Student: The target is a DUF6894 family protein from Methylobacterium sp. NEAU 140, possibly just one domain of it, and the binder is a nanobody.

Target sequence: MPRYLVTTYDGITVSDPGGIELPDLDALAIVLRQTLSAIMHDEGGRPGRNEFWADAHNECGERVMTARVSLSVAVP

Starting design: QVQLQESGGGLVQAGDSLRLSCAASGRTSSRIIMGWFRQAPGKEREFVAASDGITDYGDSVKGRFTISRNNAKNTVYLQMNSLKPEDTAVYYCVAMVLTRSSGGTYSSVSLYWGQGTQVTVSS

Predicted starting complex, target first:
């Protein structure tokens, strides 16, 4: 299975050199979506924390996928 | 470390239903997202379902399979309805573990796989 390096952002960027093995890009999209949903659930209520993303790179170092989530609450 | 115990596989006829279970044990301080993949003979593993707040399904099972979770038992279930011979595969439980960094604001992703349970759907 292809290996992907997943990096997340929640105010601090940290690379995970271990990576994960997944069969294809469709599976990778699911993993990124599930990861951001979990991060937003855990972190989305904190002051100043309203934008998160996850990037995935293949073994060649190419960025193959990005997922982003944000929340805005405005009082008119 | 996370350990996974799958159960519920078997031989059924087309049109039947089957329910798979997977219990996760190990550290509980990290966020664990549970799901299912399957591997048919001669094919690559493919995504089936995952759930933790948001539920995702593979296109070939959408509408027929339902994932659910008992958080108190760290157990995920896969209800498989209207089974087809094409659903014949080894079904793998997967745990996606999100580990917080010190400071509590960052996650890394690790995958743990079960040993698999065979589902066979005869015509």
């Amino acid at each position: 299975m292809p290996r992907y390096l997943v990096t997340t952002y929640d105010g601090i960027t940290v690379s995970d050199p271990g990576g994960i093995e997944l069969p294809d890009l469709d599976a990778l999209a699911i993993v990124l979506r599930q990861t951001l949903s979990a991060i937003m659930h855990d972190e989305g209520g904190r002051p100043g924390r309203n934008e998160f993303w996850a990037d995935a790179h293949n073994e060649c170092g190419e960025r193959v996928m990005t997922a982003r989530v944000s929340l805005s609450v405005a009082v008119p | 470390q996370v350990q996974l115990q799958e159960s519920g596989g078997g031989l059924v006829q087309a049109g039947d239903s089957l329910r798979l279970s997977c219990a996760a044990s190990g550290r509980t301080s990290s966020r664990i997202i549970m799901g299912w993949f399957r591997q048919a003979p001669g094919k690559e593993r493919e995504f089936v379902a995952a759930s933790d707040g948001i539920t995702d399904y593979g296109d070939s099972v959408k509408g027929r399979f339902t994932i659910s979770r008992n958080n108190a038992k760290n157990t995920v279930y896969l209800q498989m309805n209207s089974l087809k011979p094409e659903d014949t595969a080894v079904y793998y439980c997967v745990a996606m573990v999100l580990t917080r960094s010190s400071g509590g604001t960052y996650s890394s992703v690790s995958l743990y796989w079960g040993q698999g349970t065979q589902v066979t759907v005869s015509s």

How does the binder sit?

Tutor: All structures and binding effects here are computed estimates that only experiments could confirm. Numbering is sequential along each chain, with no antibody scheme.

The binder lies along the target's helical stretch from A27 to E43. Its I33, A50, I54 and M96 gather around target Q34. Binder D56 forms a salt bridge with target R33, while binder R31 and R100 pair with target D42, and R100 also with E43. Framework residues F37, F47 and W113 cover target P23, A27, I30 and M1, and CDR3 reaches target D10, I20 and L22. This design is our first incumbent, the best so far.

Student: In which direction do I54→L, G104→D and S108→R push predicted binding?

Tutor: Nowhere; it stays about level. L54 keeps isoleucine's contacts with target R33, Q34 and S37, and D104 only grazes the target. R108 gains a salt bridge with target D16, but no net benefit shows, so the incumbent stays.

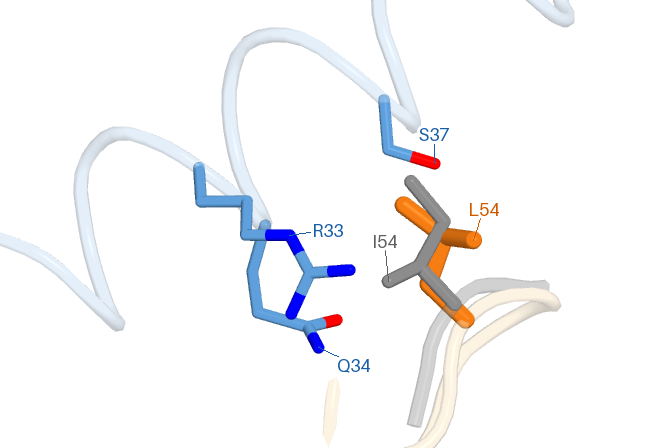
I54→L beside target R33, Q34 and S37, with the old side chain gray, the new one orange and target residues blue. In every panel, a dashed line is a polar contact in that particular model; the text goes by what most predictions agree on, which may be fewer bonds.

Student: Is predicted binding lost with R31→M, A50→Y and D56→F?

Tutor: Yes, it declines, and no reliable pose emerges. The substitutions remove the charges that paired with target D42 and R33 and put a large ring where alanine met target Q34. Any of these could contribute.

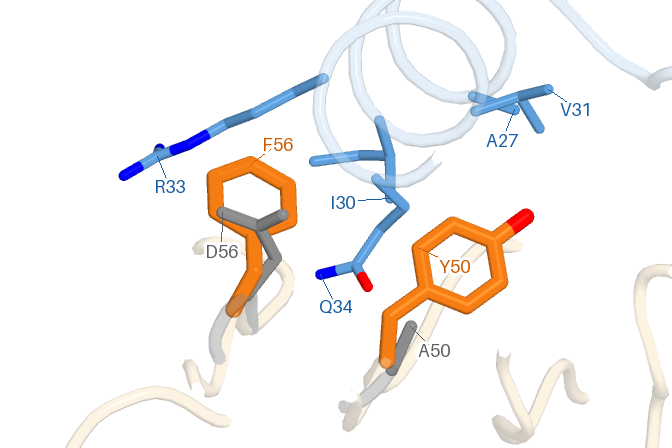
D56→F and A50→Y, laid onto the earlier pose, near target I30, R33 and Q34.

Student: Predict the effect of D56→Y, G104→D and Y106→W on complex formation.

Tutor: It is predicted to be strongly disfavoured, with the binder's placement uncertain. The acid facing target R33 is gone again, and a larger ring replaces Y106, whose backbone bonded to target D10. D104 was tolerated earlier, so I suspect the other two more.

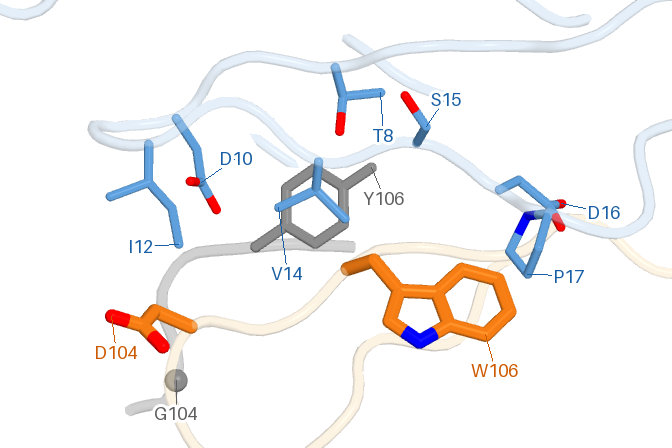
Y106→W and G104→D near target D10, I12 and V14.

Student: Is the variant with Y106→S and S108→G predicted to improve on the incumbent?

Tutor: No, it is roughly equal. Position 106 trades its backbone bond to target D10 for packing against V14, which G108 also brushes. Binder R100 switches a salt bridge from target D42 to D10. The loop seems to exchange contacts without profit.

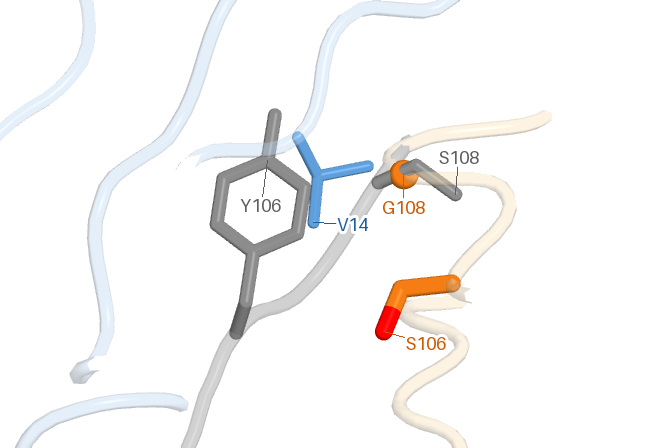
Y106→S and S108→G near target V14, with the old binder laid onto the new pose.

Student: In the model, do T105→K and V109→L tighten or loosen the complex?

Tutor: They tighten it greatly, and this becomes the incumbent. V109 only skimmed target D16 and I20, whereas the longer leucine packs against V6 in a target strand. K105 loses threonine's packing on target D10, and binder Y106 now meets target D42. Better nonpolar packing by leucine is the likelier cause, though it isn't isolated.

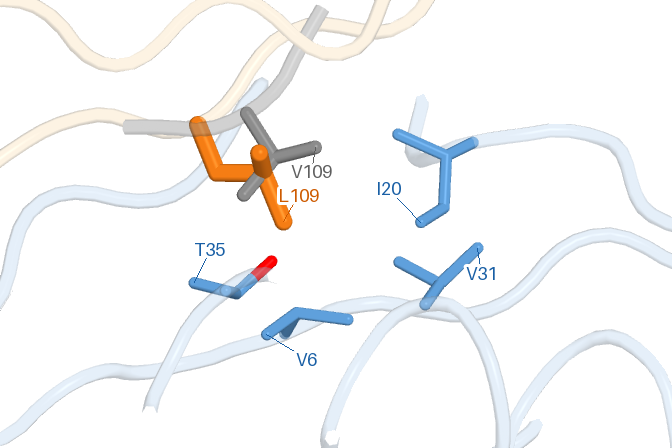
V109→L among target V6, I20, V31 and T35.

Student: Which way do M96→I and K105→T move predicted binding?

Tutor: Upward, giving a new incumbent. I96 rests on target V31 as methionine did, and the restored T105 makes only slight contact. Binder L109 gains packing against target I20 and T35, so the benefit may come from how CDR3 settles. Evidently the lysine is dispensable.

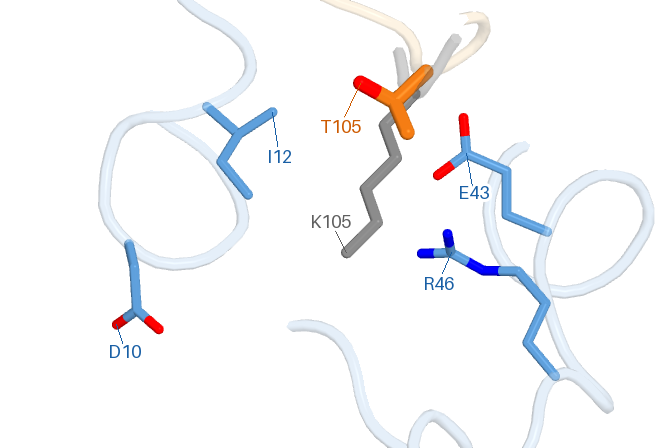
K105→T near target D10, I12, E43 and R46.

Student: Do we lose predicted binding with I33→L, D56→N and T105→S?

Tutor: No, it's preserved, and the incumbent stays. L33 still covers target Q34 and A38, and S105 remains peripheral. Neutral N56 gives up the salt bridge to target R33 and the hydrogen bond to Q34. New packing by binder Y106 on target T13 and I39, and by W113 on target P23, may compensate.

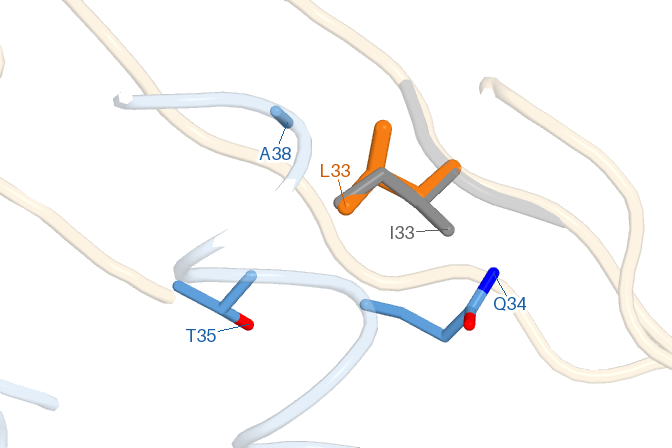
I33→L beside target Q34, T35 and A38.

Student: What do I33→Q, T55→M and D56→Q do to complex formation?

Tutor: It is predicted to be heavily disfavoured. Q56 loses the bonds to target R33 and Q34, and M55 finds no lasting contact. Since asparagine lost those same bonds harmlessly, that cannot be the whole explanation. Q33 still packs on target Q34 and A38, but a polar amide may suit that spot less than isoleucine or leucine.

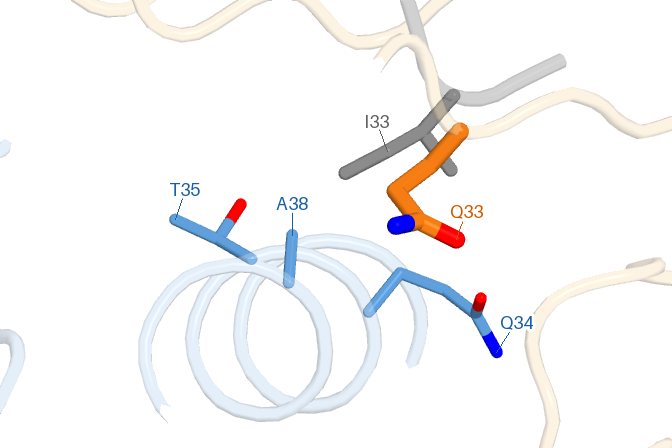
I33→Q beside target Q34, T35 and A38.

Student: Are L98→Y, Y106→F and L109→V a predicted improvement?

Tutor: No, a large step backward. In the incumbent, Y106 packs on target D42 and E43 and hydrogen-bonds to D42. Phenylalanine, lacking the hydroxyl, lies against target V14 instead. V109 loses leucine's backbone bonds to target V14 and D16 and its firm packing on I20 and T35. Y98 gains a hydrogen bond to target D42, apparently too little to compensate.

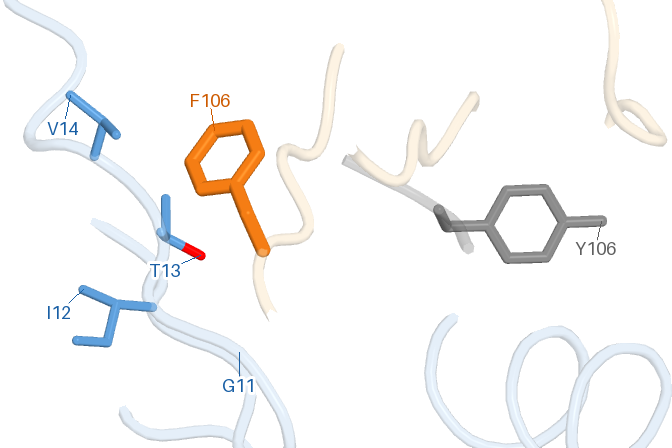
Y106→F near target I12, T13 and V14, with the old binder laid onto the new pose.

Student: Do D52→H and Y106→H tighten or loosen the modelled complex?

Tutor: They loosen it considerably. H52 gains packing on target A38, but H106 leaves target D42 and E43 for V14, and binder S107 loses its backbone bond to V14. This suggests that tyrosine helps hold the loop in its present arrangement, although H52 could share the blame.

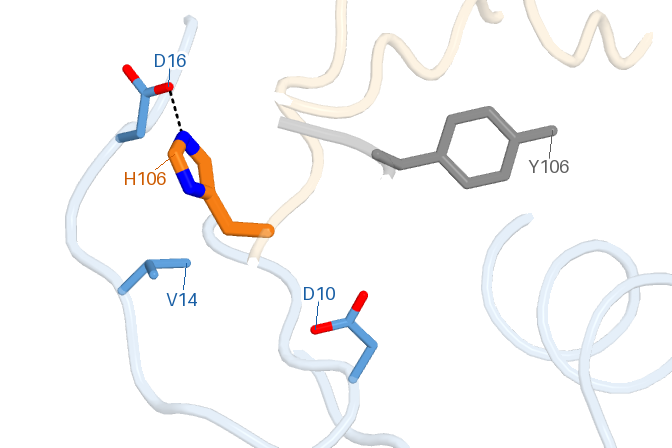
Y106→H near target D10, V14 and D16, with the old binder laid onto the new pose.

Student: Where do A50→Q and L109→Y send predicted binding?

Tutor: Sharply downward, with no dependable pose. A50 sat against target Q34, and L109 against target S15, I20 and T35. Both replacements are larger and more polar, so crowding is plausible, but the contacts cannot settle it.

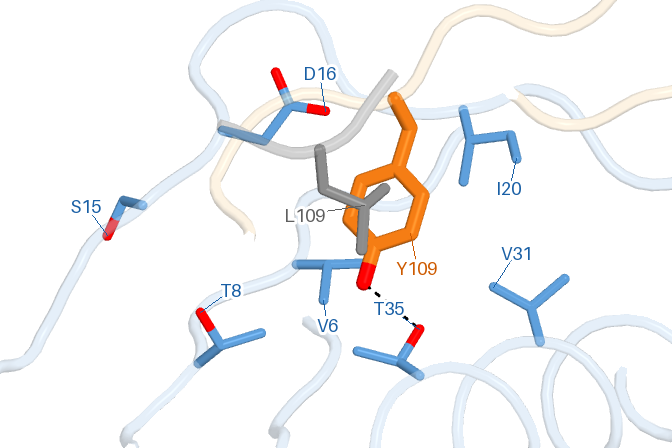
L109→Y among target V6, D16, I20 and T35.

Student: Is predicted binding lost with I96→F and L109→A?

Tutor: Yes, it falls steeply, and the model cannot place the binder with confidence. Phenylalanine may be too bulky where isoleucine met target V31, while alanine probably leaves leucine's space by target I20 and T35 empty.

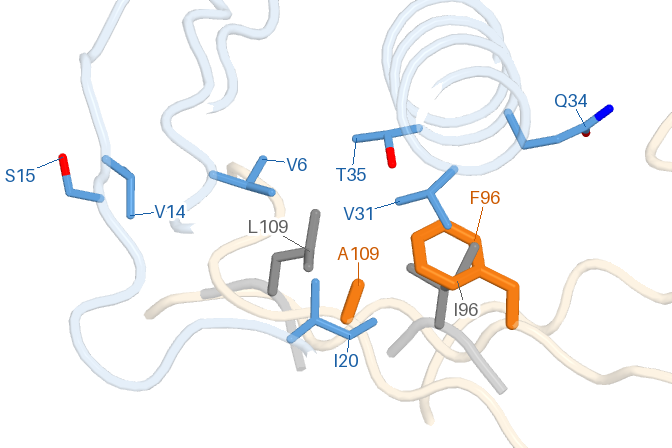
L109→A and I96→F near target V6, I20, V31 and T35.

Student: Predict how A50→R, S108→G and L109→I affect complex formation.

Tutor: It is predicted to be markedly disfavoured. R50 brings a positive charge close to target R33, and binder I54 and D56 lose their hydrogen bonds to target Q34. I109 packs on target T8 and T35 but loses I20 and the backbone bonds to V14 and D16. Repulsion and isoleucine's different branching may both matter, while G108 changes little locally.

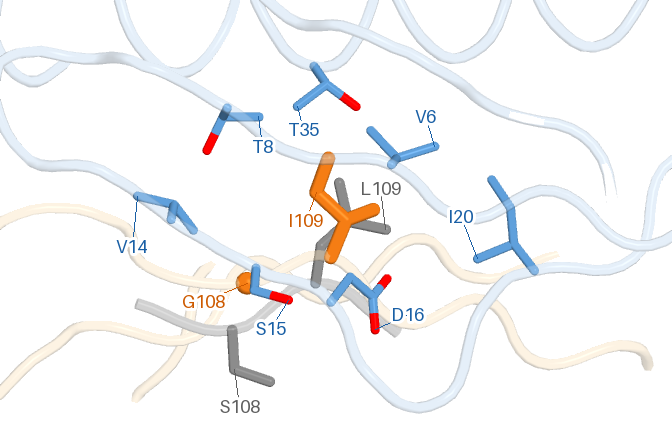
L109→I and S108→G near target T8, V14, I20 and T35.

Student: Are I54→V, L109→A and S110→E expected to beat the incumbent?

Tutor: No, they fall far behind. V54 keeps its backbone bond to target Q34 but stops packing on R33 and S37. A109 hardly reaches target I20. S110 hydrogen-bonded to target D16, and glutamate now sets acid against acid. All three look costly.

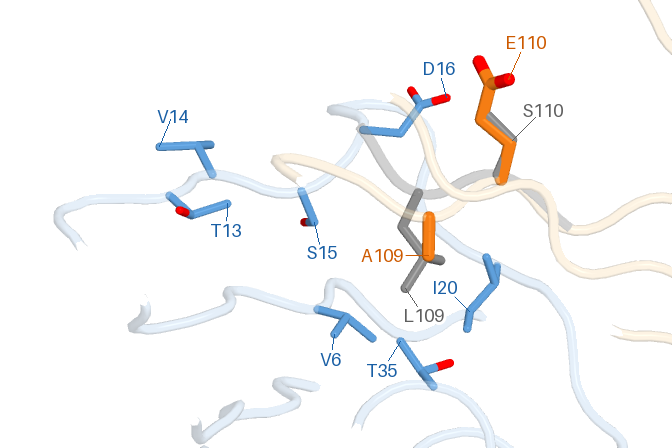
L109→A and S110→E near target V14, D16, I20 and T35.

Student: In the model, is the complex tighter or looser with G53→V, D56→E and S108→G?

Tutor: Tighter, and this is the new incumbent. Glycine made no lasting contact, whereas V53 packs against target S37 and H41. E56 preserves the salt bridge to target R33 and the hydrogen bond to Q34. G108 just brushes target V14, and binder Y106 adds packing on target I39, though binder S107 loses its backbone bond to V14. Valine's extra contact surface is a plausible source of the gain, but it isn't tested alone.

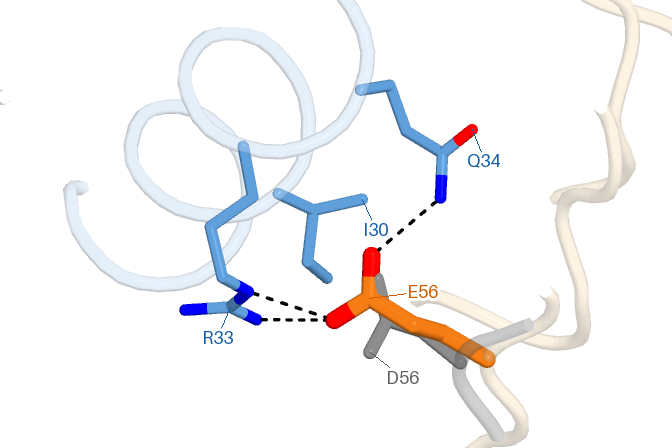
D56→E beside target I30, R33 and Q34.

Student: In which direction do I96→Y and L109→V push predicted binding?

Tutor: Far downward. Y96 still meets target V31, but V109 exchanges target I20 and T35 for V6, and binder W113 loses its hydrogen bond to the backbone of target E21. A larger residue at 96 with a smaller one at 109 seems to fit this nonpolar patch poorly.

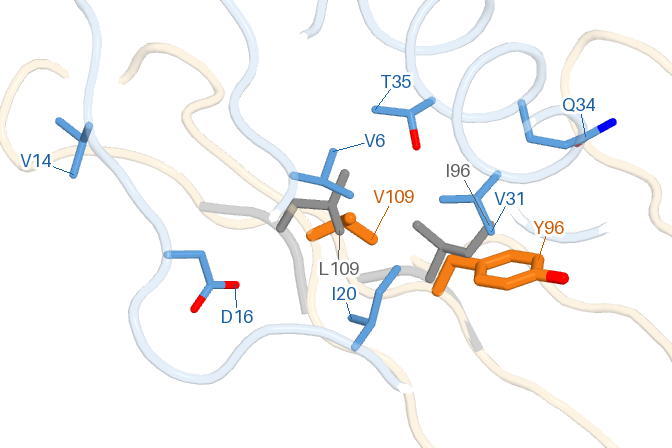
L109→V and I96→Y near target V6, I20, V31 and T35.

Student: Is predicted binding lost with A50→Y and Y106→H?

Tutor: Yes, it declines. Y50 is accommodated, adding target I30 to its contact with Q34. H106, however, abandons target I39, D42 and E43 for I12 and V14. That echoes the earlier histidine variant and points to the missing tyrosine, without clearing Y50.

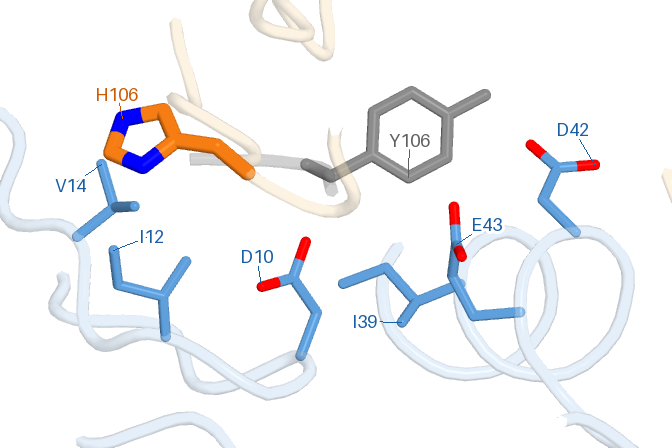
Y106→H with target I12, V14, I39, D42 and E43.

Student: What is the effect of T105→R and G108→F on complex formation?

Tutor: It is predicted to be essentially unaffected, so the incumbent stays. Both positions had only glancing contacts. R105 now packs on target Y9 and forms a salt bridge with D10, and F108 rests on target S15. The contacts don't explain why these additions bring no gain.

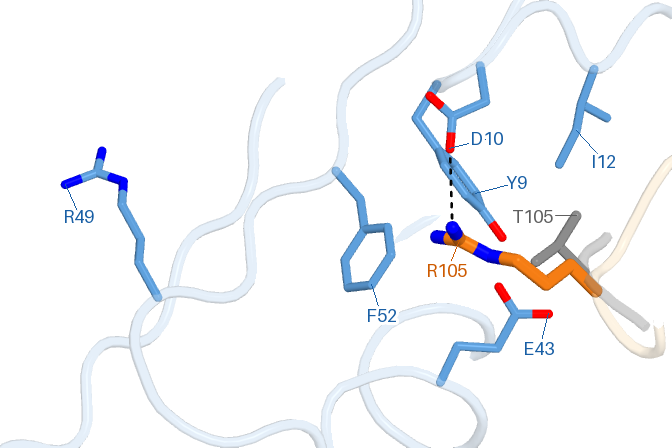
T105→R near target Y9, D10, E43 and R49.

Student: Which design comes out best overall?

Tutor: The one carrying G53→V, D56→E, M96→I, S108→G and V109→L. It has a confidently modelled interface and is predicted to bind far better than the start.

Its sequence: QVQLQESGGGLVQAGDSLRLSCAASGRTSSRIIMGWFRQAPGKEREFVAASDVITEYGDSVKGRFTISRNNAKNTVYLQMNSLKPEDTAVYYCVAIVLTRSSGGTYSGLSLYWGQGTQVTVSS

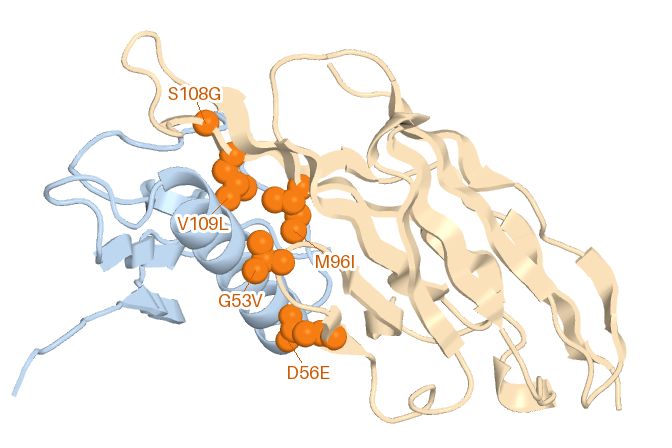
The whole final complex, with the target pale blue, the binder pale orange and side chains that differ from the start as orange spheres.

Student: What does this target want from a binder?

Tutor: The predictions favour well-fitted aliphatic side chains along its helical face and the neighbouring patch. The strongest pattern is leucine at binder 109, against target I20 and T35. Every variant replacing it does far worse, though always alongside other substitutions. Isoleucine suits 96 against target V31, isoleucine or leucine suits 33 and 54 around target Q34, and valine suits 53 against target S37 and H41.

They also favour tyrosine at 106 once it engages target D42 and E43, and an acid at 56 facing target R33, although asparagine is tolerated in one combination. Binder R31 and R100 supply salt bridges to target D42 and E43, and the framework covers target M1, P23, A27 and I30. Positions 105 and 108 accept varied side chains, but salt bridges added there bring no evident gain.

The predictions argue for keeping alanine at 50 and avoiding aromatic rings at 56 and 96, a positive charge beside target R33, and a negative one beside target D16.